# Antibody Fv variants against the quinol monooxygenase YgiN

The target was the quinol monooxygenase YgiN from Paenibacillus.

Target sequence: MIIIHAELVIDSAHREAFLEKARATVEATLREEGNLGYKLYEDADRPNTFLFVEKWASKEAIDLHGKSEYFTSFFAAASGWLQAPFKPEIFVVQAPAQ

Starting Fv, with the heavy and light chains each numbered sequentially: VH: QVQLVQSGAEVKKPGSSVKVSCKASGGTSSVKYLSWVRQAPGQGLEWMGWITFRNGETNYAQKFQGRVIITADESSNTAYMELNSLKSEDTAVYYCAKLNHYLAKVGGKDTEVITVIWGQGTMVTVSS VL: DIVLTQTPLSLPVSLGDQASISCRSSQSLEDIYGRTFLHWYLQKPGQSPKLLIYKVSNRASGVPDRFSGSGSGTDFTLKISRVEAEDLGVYFCSQDQYNQPQTFGAGTKLELK

This is the structural model for those sequences.
Amino acid sequence: MIIIHAELVIDSAHREAFLEKARATVEATLREEGNLGYKLYEDADRPNTFLFVEKWASKEAIDLHGKSEYFTSFFAAASGWLQAPFKPEIFVVQAPAQ
Amino acid sequence: QVQLVQSGAEVKKPGSSVKVSCKASGGTSSVKYLSWVRQAPGQGLEWMGWITFRNGETNYAQKFQGRVIITADESSNTAYMELNSLKSEDTAVYYCAKLNHYLAKVGGKDTEVITVIWGQGTMVTVSS
Amino acid sequence: DIVLTQTPLSLPVSLGDQASISCRSSQSLEDIYGRTFLHWYLQKPGQSPKLLIYKVSNRASGVPDRFSGSGSGTDFTLKISRVEAEDLGVYFCSQDQYNQPQTFGAGTKLELK
């Protein structure tokens, strides 16, 4: 199982546009067969600092996600709204016990 | 359109420090973060670090850790790069730069477009 | 750090020639989402670098279609189909993977024979 922590620091002027695209991306991503979880969080003390917590069955599942139009469109827009460079963390972990 | 305007050339002695400024001006948007890159004469480009204007968060290249101090003043849209304990090897042109990302349609498909804004460069010469 | 190795370091040409420049990275430049942040710059004497190609194969605004980029993984190529006088200068590849310090190739000087 692969976990991704994708932090995005978003310009406050684009918060609402970001959230609209992000919600659509979450909804679509949860329907992908290889996705095991996909949630957006916001830092309680830092408005507009967001974290995607992503859980994937395999690298292949992530590759398919990365090619989707909804992800590429979302990330292209979000990249233009960043207040800091994007710095994702990737963890390769054993899947939890069933 | 944003422009990055840097301070003028400097001549320094070994062991001293230099502080180069980079002011973002023009256009309607402020620069949120930027990088510093240097180029020794006849050499390639070398990334030094980046800074965010909002909170002053920095990330330095390992080679410069402990000698470089990058700061920013959000109210003036100006970033500064200070390099301490100068050596002749630090003779270079110092650039500030910002990559910009935006969404555009290319051939009917949503595509991330990248542009880059470079400062004009600041020559720093370190000689005895 | 990711090392980018450019070949050749000097490329003598005649105007109208095709030119080809290689950039090889010490590791894959593909990120976890399958995107590759490999760029090409042209720098003329006394000027700042100018972006030519971004993300392997995309021409920056105003860049003529005689410039093309290709490659994947660790091997990348910049091609100029017919060299013009304005194309002379030093070409750099660069990577800016999110979790890596930005790095640059040593440069390829495109010059007249």
């Amino acid at each position: 199982m692969i976990i991704i922590h994708a932090e995005l620091v978003i310009d406050s002027a684009h918060r609402e546009a970001f959230l609209e695209k992000a919600r659509a991306t979450v909804e679509a991503t949860l329907r992908e067969e290889g996705n095991l979880g996909y949630k957006l969080y916001e830092d309680a003390d830092r408005p507009n600092t967001f974290l995607f917590v992503e859980k994937w069955a395999s690298k292949e599942a992530i590759d398919l996600h990365g090619k989707s139009e909804y992800f590429t469109s979302f990330f292209a827009a979000a990249s233009g709204w960043l207040q800091a460079p994007f710095k994702p963390e990737i963890f390769v972990v054993q899947a939890p016990a069933q | 359109q944003v422009q990055l305007v840097q301070s003028g050339a400097e001549v320094k002695k070994p062991g001293s420090s230099v502080k180069v400024s980079c002011k973002a001006s023009g256009g309607t948007s402020s620069v949120k973060y930027l990088s510093w890159v240097r180029q020794a004469p006849g050499q390639g480009l070398e990334w030094m670090g980046w800074i965010t204007f909002r909170n002053g968060e920095t990330n330095y290249a390992q080679k410069f850790q402990g000698r470089v101090i990058i700061t920013a003043d959000e109210s003036s849209n100006t970033a500064y790069m200070e390099l301490n304990s100068l050596k002749s090897e630090d003779t270079a042109v110092y650039y500030c730069a910002k990559l910009n990302h935006y969404l555009a349609k290319v051939g009917g498909k949503d595509t991330e477009v990248i542009t880059v804004i470079w400062g004009q460069g600041t020559m720093v010469t370190v000689s005895s | 750090d990711i090392v980018l190795t450019q070949t050749p370091l000097s490329l003598p040409v005649s105007l109208g020639d095709q030119a080809s420049i290689s950039c090889r990275s010490s590791q894959s430049l593909e990120d976890i989402y399958g995107r590759t942040f490999l760029h090409w710059y042209l720098q003329k004497p006394g000027q700042s670098p100018k972006l030519l190609i971004y993300k392997v194969s995309n021409r920056a605004s105003g860049v003529p279609d005689r410039f093309s980029g290709s490659g994947s993984g660790t091997d990348f190529t910049l091609k100029i189909s017919r060299v013009e006088a304005e194309d002379l200068g030093v070409y750099f590849c660069s990577q800016d993977q999110y979790n890596q310090p930005q790095t640059f190739g040593a440069g390829t000087k495109l010059e007249l024979k």

All structures and binding effects described here were computed, and none is an experimental finding.

## Heavy-chain loops and aromatic contacts

The first candidate combined heavy E57D and heavy D110Y, which produced much weaker predicted binding. In the parent sequence, heavy E57 formed a salt bridge with target K87, and heavy D110 hydrogen-bonded to target S73. The candidate could not be placed reliably on the target. A shorter acid may have fallen short of the lysine, or tyrosine may have been too bulky beside the S73 helix.

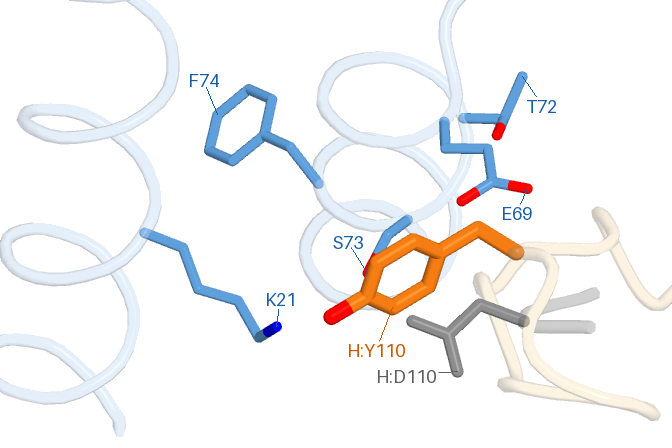
Heavy D110Y overlaid on the parent pose near target K21, E69 and S73, with the old side chain gray, the new one orange and target residues blue. Only one of the repeated predictions is pictured each time, with dashes for its possible hydrogen bonds; only those that persist from model to model count as bonds in the text.

If heavy Y33S, heavy L103I, light Y33N and light Y98F were made together, binding would be expected to be severely compromised. No dependable pose emerged. Heavy Y33 had covered the target loop from L82 to P85. Light Y33 had sat among target I4, I62, H65, F71 and F86 and hydrogen-bonded to E54. Replacing both rings with small polar groups probably cost more than the conservative swaps at heavy L103, beside target A76 and A77, and light Y98, beside target F86 and P88.

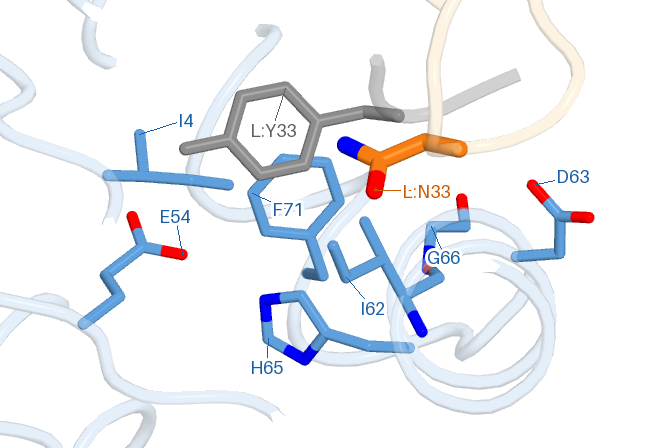
Light Y33N overlaid on the parent pose among target I4, E54, I62, H65 and F71.

According to the prediction, heavy R54Y with heavy L103N made the binder better at holding the target. In CDR-H2, R54 had only grazed target V9, P47 and Q83, whereas tyrosine rested against V9 and Q83. A flat ring may suit this partly nonpolar edge better than a flexible, charged chain. Heavy N103 kept the leucine's contacts with target A76 and A77. The contacts pointed to Y54, although it was not tested alone. This candidate became the parent sequence.

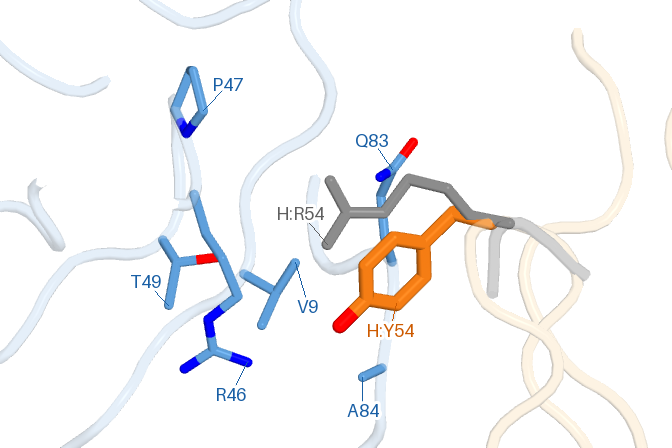
Heavy R54Y beside target V9, P47 and Q83.

Carrying heavy Y33I, heavy D110S, light Y33F and light Y98W, the binder was predicted to bind far worse than the parent sequence, and its position on the target was uncertain. Phenylalanine at light 33 lacked the hydroxyl that had bonded to target E54, and tryptophan at light 98 added bulk beside target F86 and P88. The heavy swaps removed a ring from the target's Q83–P85 loop and a charge beside its S73. Any of these could have contributed.

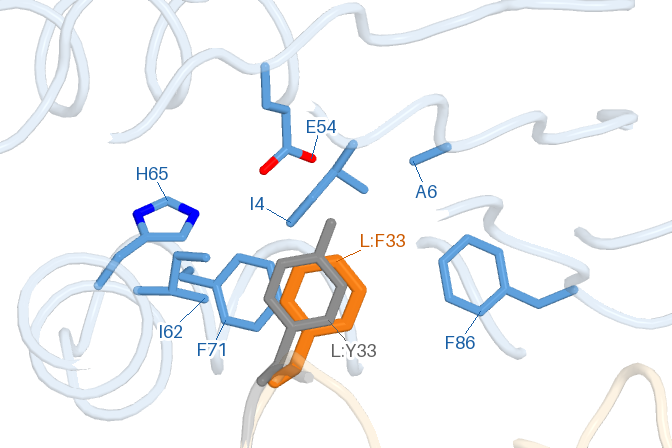
Light Y33F overlaid on the parent pose among target I4, E54, I62, F71 and F86.

## The helical face and its neighboring loop

The variant with heavy T115D and light R35M was expected to bind about as well as the parent sequence. Heavy 115 made no lasting contact in either form. Light M35 lay against target F75 as arginine had, suggesting that this contact needed a long side chain more than a charge. Light Y98 also reached target F75, while light Y33 lost target I62. Neither swap was retained.

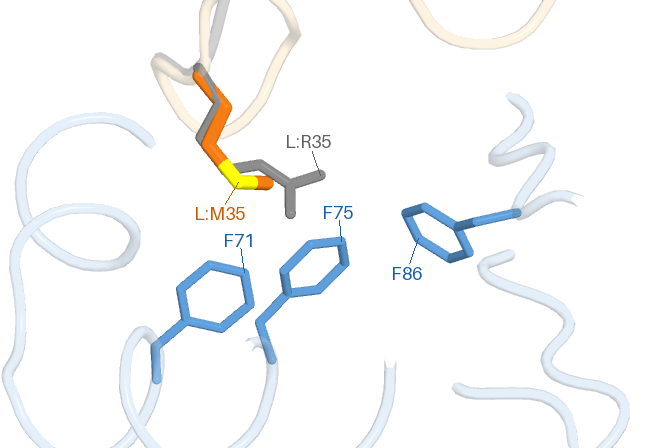
Light R35M beside target F71, F75 and F86.

Heavy N103L, heavy K105E, heavy D110E and light R35M together produced tighter predicted binding. Heavy E110, one methylene longer than aspartate, exchanged the hydrogen bond to target S73 for a salt bridge with K21. Light M35 now touched target F71 as well as F75, the restored heavy L103 lay on target A76 and A77, and heavy 105 remained out of contact.

Elsewhere, salt bridges appeared between heavy K109 and target E69 and between light E30 and target K59. Heavy Y33 regained target L82, and heavy E112 lost its hydrogen bond to target S79. Better charge pairing was a plausible explanation for the gain, but no single swap could be credited. All four entered the parent sequence.

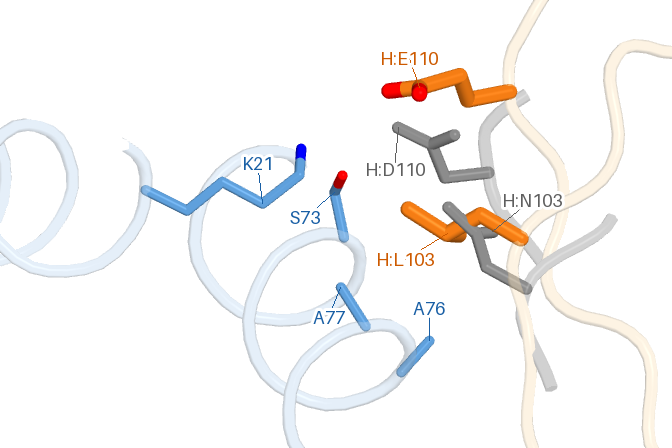
Heavy N103L and heavy D110E beside target K21, S73, A76 and A77.

If heavy K32N, heavy L99F, heavy A104E and light E30D were introduced, predicted binding would be largely untouched. Heavy N32 gave up the salt bridge with target D11, but stayed against Q83 and hydrogen-bonded to the L82 backbone. The shorter light D30 lost both the salt bridge with target K59 and an unfavorable approach to the like-charged D63. These gains and losses may have cancelled. Heavy 99 and 104 had no persistent contacts, and the parent sequence was kept.

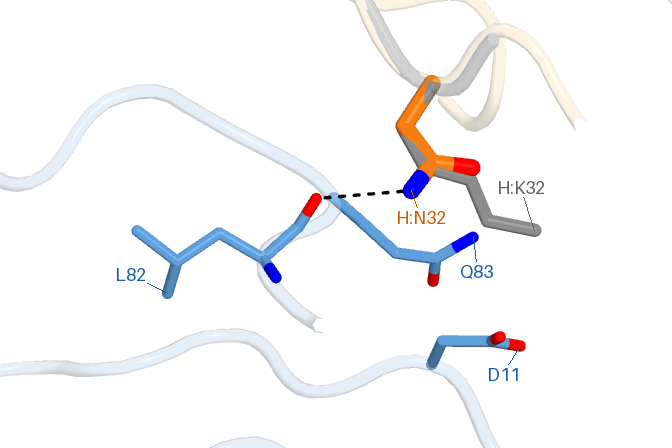
Heavy K32N beside target D11, L82 and Q83.

## CDR-L3, CDR-H3 and adjoining contacts

According to the prediction, heavy V106I, light D96Q and light Y98F improved the binder's hold on the target. The first two positions made no steady contact before or after. Light F98 kept the tyrosine's contacts with target F75, F86 and P88, a nonpolar patch where a hydroxyl may have offered little.

Heavy H101 gained contacts with target F75 and A76 and a backbone-to-backbone hydrogen bond with G80. Heavy K109 lost its salt bridge with target E69, and heavy K32 lay less closely against target D11. The benefit may therefore have come indirectly, through the seating of CDR-H3. This candidate became the parent sequence.

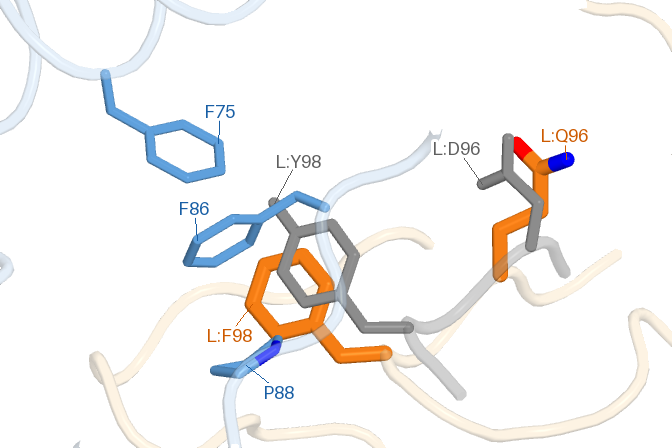
Light Y98F and light D96Q, shown with target F75, F86 and P88.

Carrying heavy L103D, heavy E110D and light I32M, the binder was expected to bind much worse than the parent sequence. Heavy D103 left target S73, A76 and A77 for S79, perhaps because a charge suited the alanine surface poorly. Heavy D110 no longer reached target K21. Light M32 kept target I4 and I90 and gained P88, but lost K59 and I62. Heavy H101 also came away from target F75 and A76, and heavy Y33 from target L82, so the losses spanned the interface.

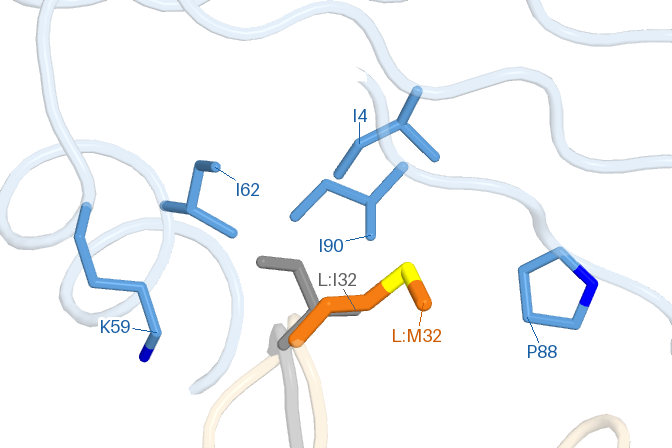
Light I32M among target I4, K59, I62, P88 and I90.

The variant with heavy Y54G, light F98Y and light N99I was predicted to bind less avidly than the parent sequence. Glycine removed the ring lying on target V9 and Q83. Light Y98 moved from the target's F75, F86 and P88 patch to S79 and L82. Light I99, lacking an amide, lost the hydrogen bond to the target P88 backbone and shifted to A84 and P85. Despite a new hydrogen bond from light Q100 to the target F86 backbone, heavy Y33 and T52 lost loop contacts, suggesting a displaced and poorer fit.

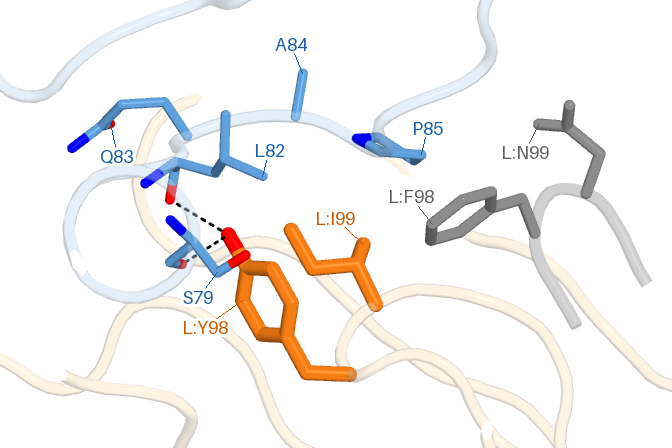
Light F98Y and light N99I, with the parent overlaid on the new pose, near target S79, L82, A84 and P85.

Heavy H101L with heavy E110V produced far weaker predicted binding. Leucine preserved the histidine's contacts with target F75, A76 and S79, along with the backbone bond to G80. Valine could not pair with target K21 and lost contact, and the salt bridge between light E30 and target K59 also disappeared. The lost charge pairs were the most visible cause, although a cost from replacing histidine could not be excluded.

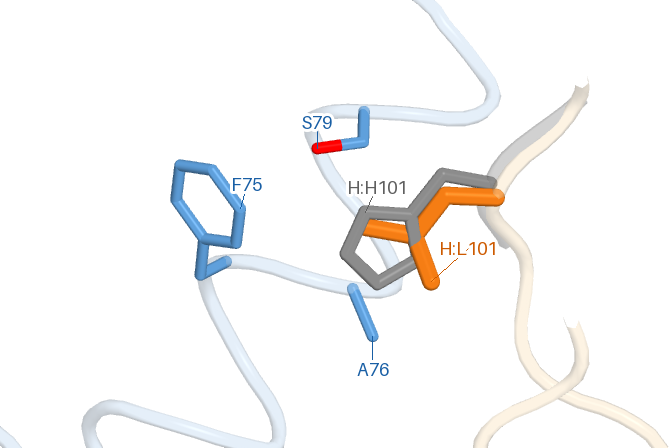
Heavy H101L beside target F75, A76 and S79.

If heavy L103Q, light D31Y, light F37Y and light N99I were combined, binding would be expected to suffer. Heavy Q103 stayed on target A76 and A77 and bonded to the S73 backbone. Light Y31 gained target P88, while light 37 still only brushed target F75. Light I99 remained against target K87 but again lost the bond to the P88 backbone. Heavy H101 lost target F75, A76 and its bond to G80. The added contacts apparently did not make up for these losses.

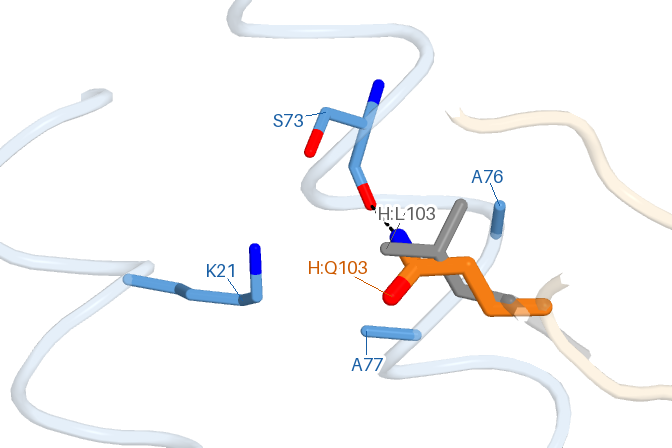
Heavy L103Q near target K21, S73, A76 and A77.

## CDR-H1, CDR-L1 and nearby positions

According to the prediction, heavy Y33I, heavy T52S and light G34Q made the binder worse at holding the target. Heavy I33 still touched target Q83, A84 and P85 but no longer reached L82. Heavy S52 traded contact with target A84 for a hydrogen bond to the Q83 backbone. Light Q34 bonded to target D63 and touched K67, while light E30 moved away from target K59 and D63. The new hydrogen bonds may have been worth less than the lost nonpolar coverage.

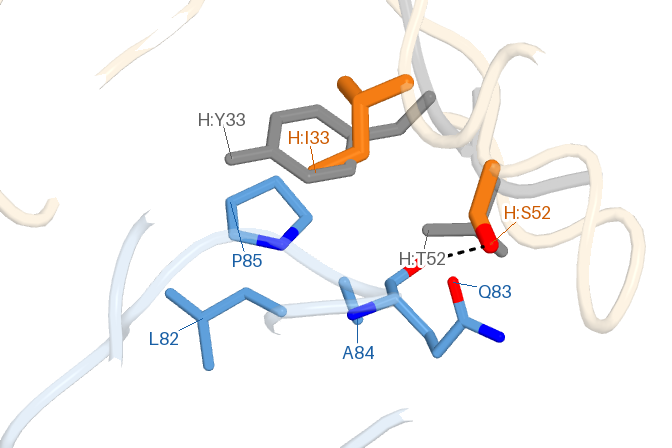
Heavy Y33I and heavy T52S beside target L82, Q83, A84 and P85.

Carrying heavy Y33L, heavy H101R and light F98I, the binder was predicted to bind far worse than the parent sequence, with no trustworthy pose. Each swap removed a ring: heavy Y33 from the target's L82–P85 loop, heavy H101 from its F75–S79 helix, and light F98 from its F75, F86 and P88 patch. The aliphatic replacements may have fitted these surfaces poorly, and arginine brought a long, charged chain to a largely nonpolar site.

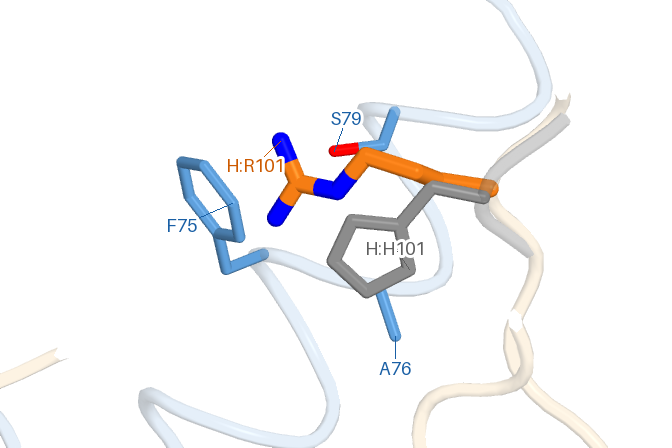
Heavy H101R overlaid on the parent pose beside target F75, A76 and S79.

The variant with heavy Y102L, light Y33W and light N99Q was predicted to bind much less avidly than the parent sequence and could not be positioned with confidence. Heavy Y102 had only skimmed target A76 and G80. Tryptophan may have crowded the light Y33 pocket and lacked the hydroxyl for target E54, while the longer glutamine may have misplaced the amide that bonded to the target P88 backbone.

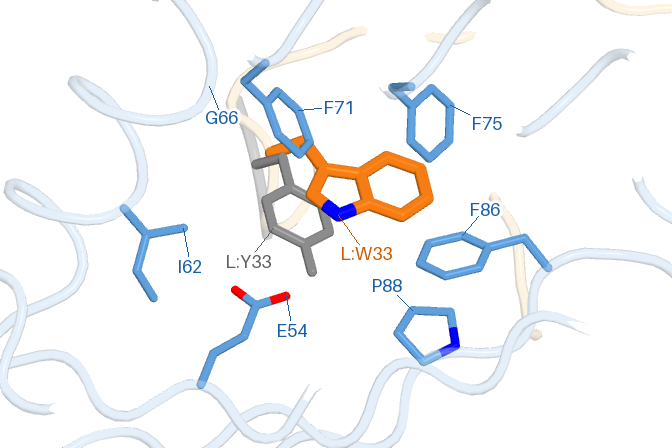
Light Y33W overlaid on the parent pose among target E54, I62, F71, F75 and F86.

## The resulting interface

The best design was the eighth candidate, which had a confidently modelled interface and far better predicted binding than the start. It carried heavy R54Y, K105E, V106I and D110E, and light R35M, D96Q and Y98F.

Final sequence: VH: QVQLVQSGAEVKKPGSSVKVSCKASGGTSSVKYLSWVRQAPGQGLEWMGWITFYNGETNYAQKFQGRVIITADESSNTAYMELNSLKSEDTAVYYCAKLNHYLAEIGGKETEVITVIWGQGTMVTVSS VL: DIVLTQTPLSLPVSLGDQASISCRSSQSLEDIYGMTFLHWYLQKPGQSPKLLIYKVSNRASGVPDRFSGSGSGTDFTLKISRVEAEDLGVYFCSQQQFNQPQTFGAGTKLELK

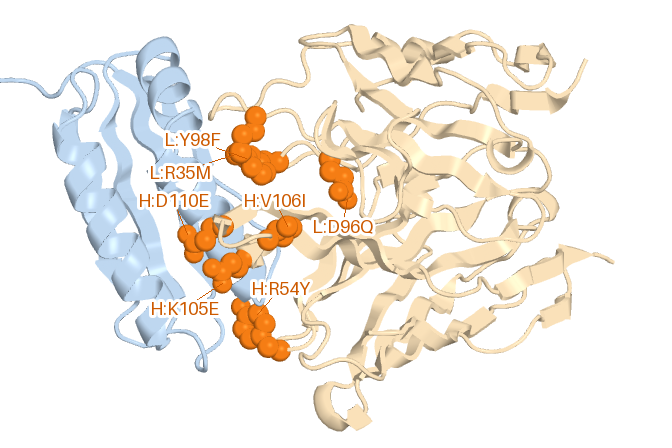
The final complex, with the target pale blue, the binder pale orange and side chains that differ from the start as orange spheres.

Because swaps were always combined, the preferences at individual positions remained inferences. The predictions favored an aromatic core. Light Y33 filled the pocket around target I4, I62, F71 and F86 and bonded to E54, with light I32 and M35 alongside. Light F98 covered target F75, F86 and P88, heavy Y33 covered the L82–P85 loop, and heavy Y54 lay on V9 and Q83. On the target's F75–G80 helix, they favored heavy H101 and an uncharged residue at heavy 103, where leucine and asparagine both appeared in improved designs.

Among polar contacts, they favored a glutamate at heavy 110 to reach target K21, heavy E57 opposite target K87, and light N99 bonded to the target P88 backbone. The salt bridges of heavy K32 and light E30 appeared replaceable. The predictions argued against replacing either Y33, putting a charge at heavy 101 or 103, removing the acid at heavy 110, or giving up nonpolar coverage for extra peripheral hydrogen bonds.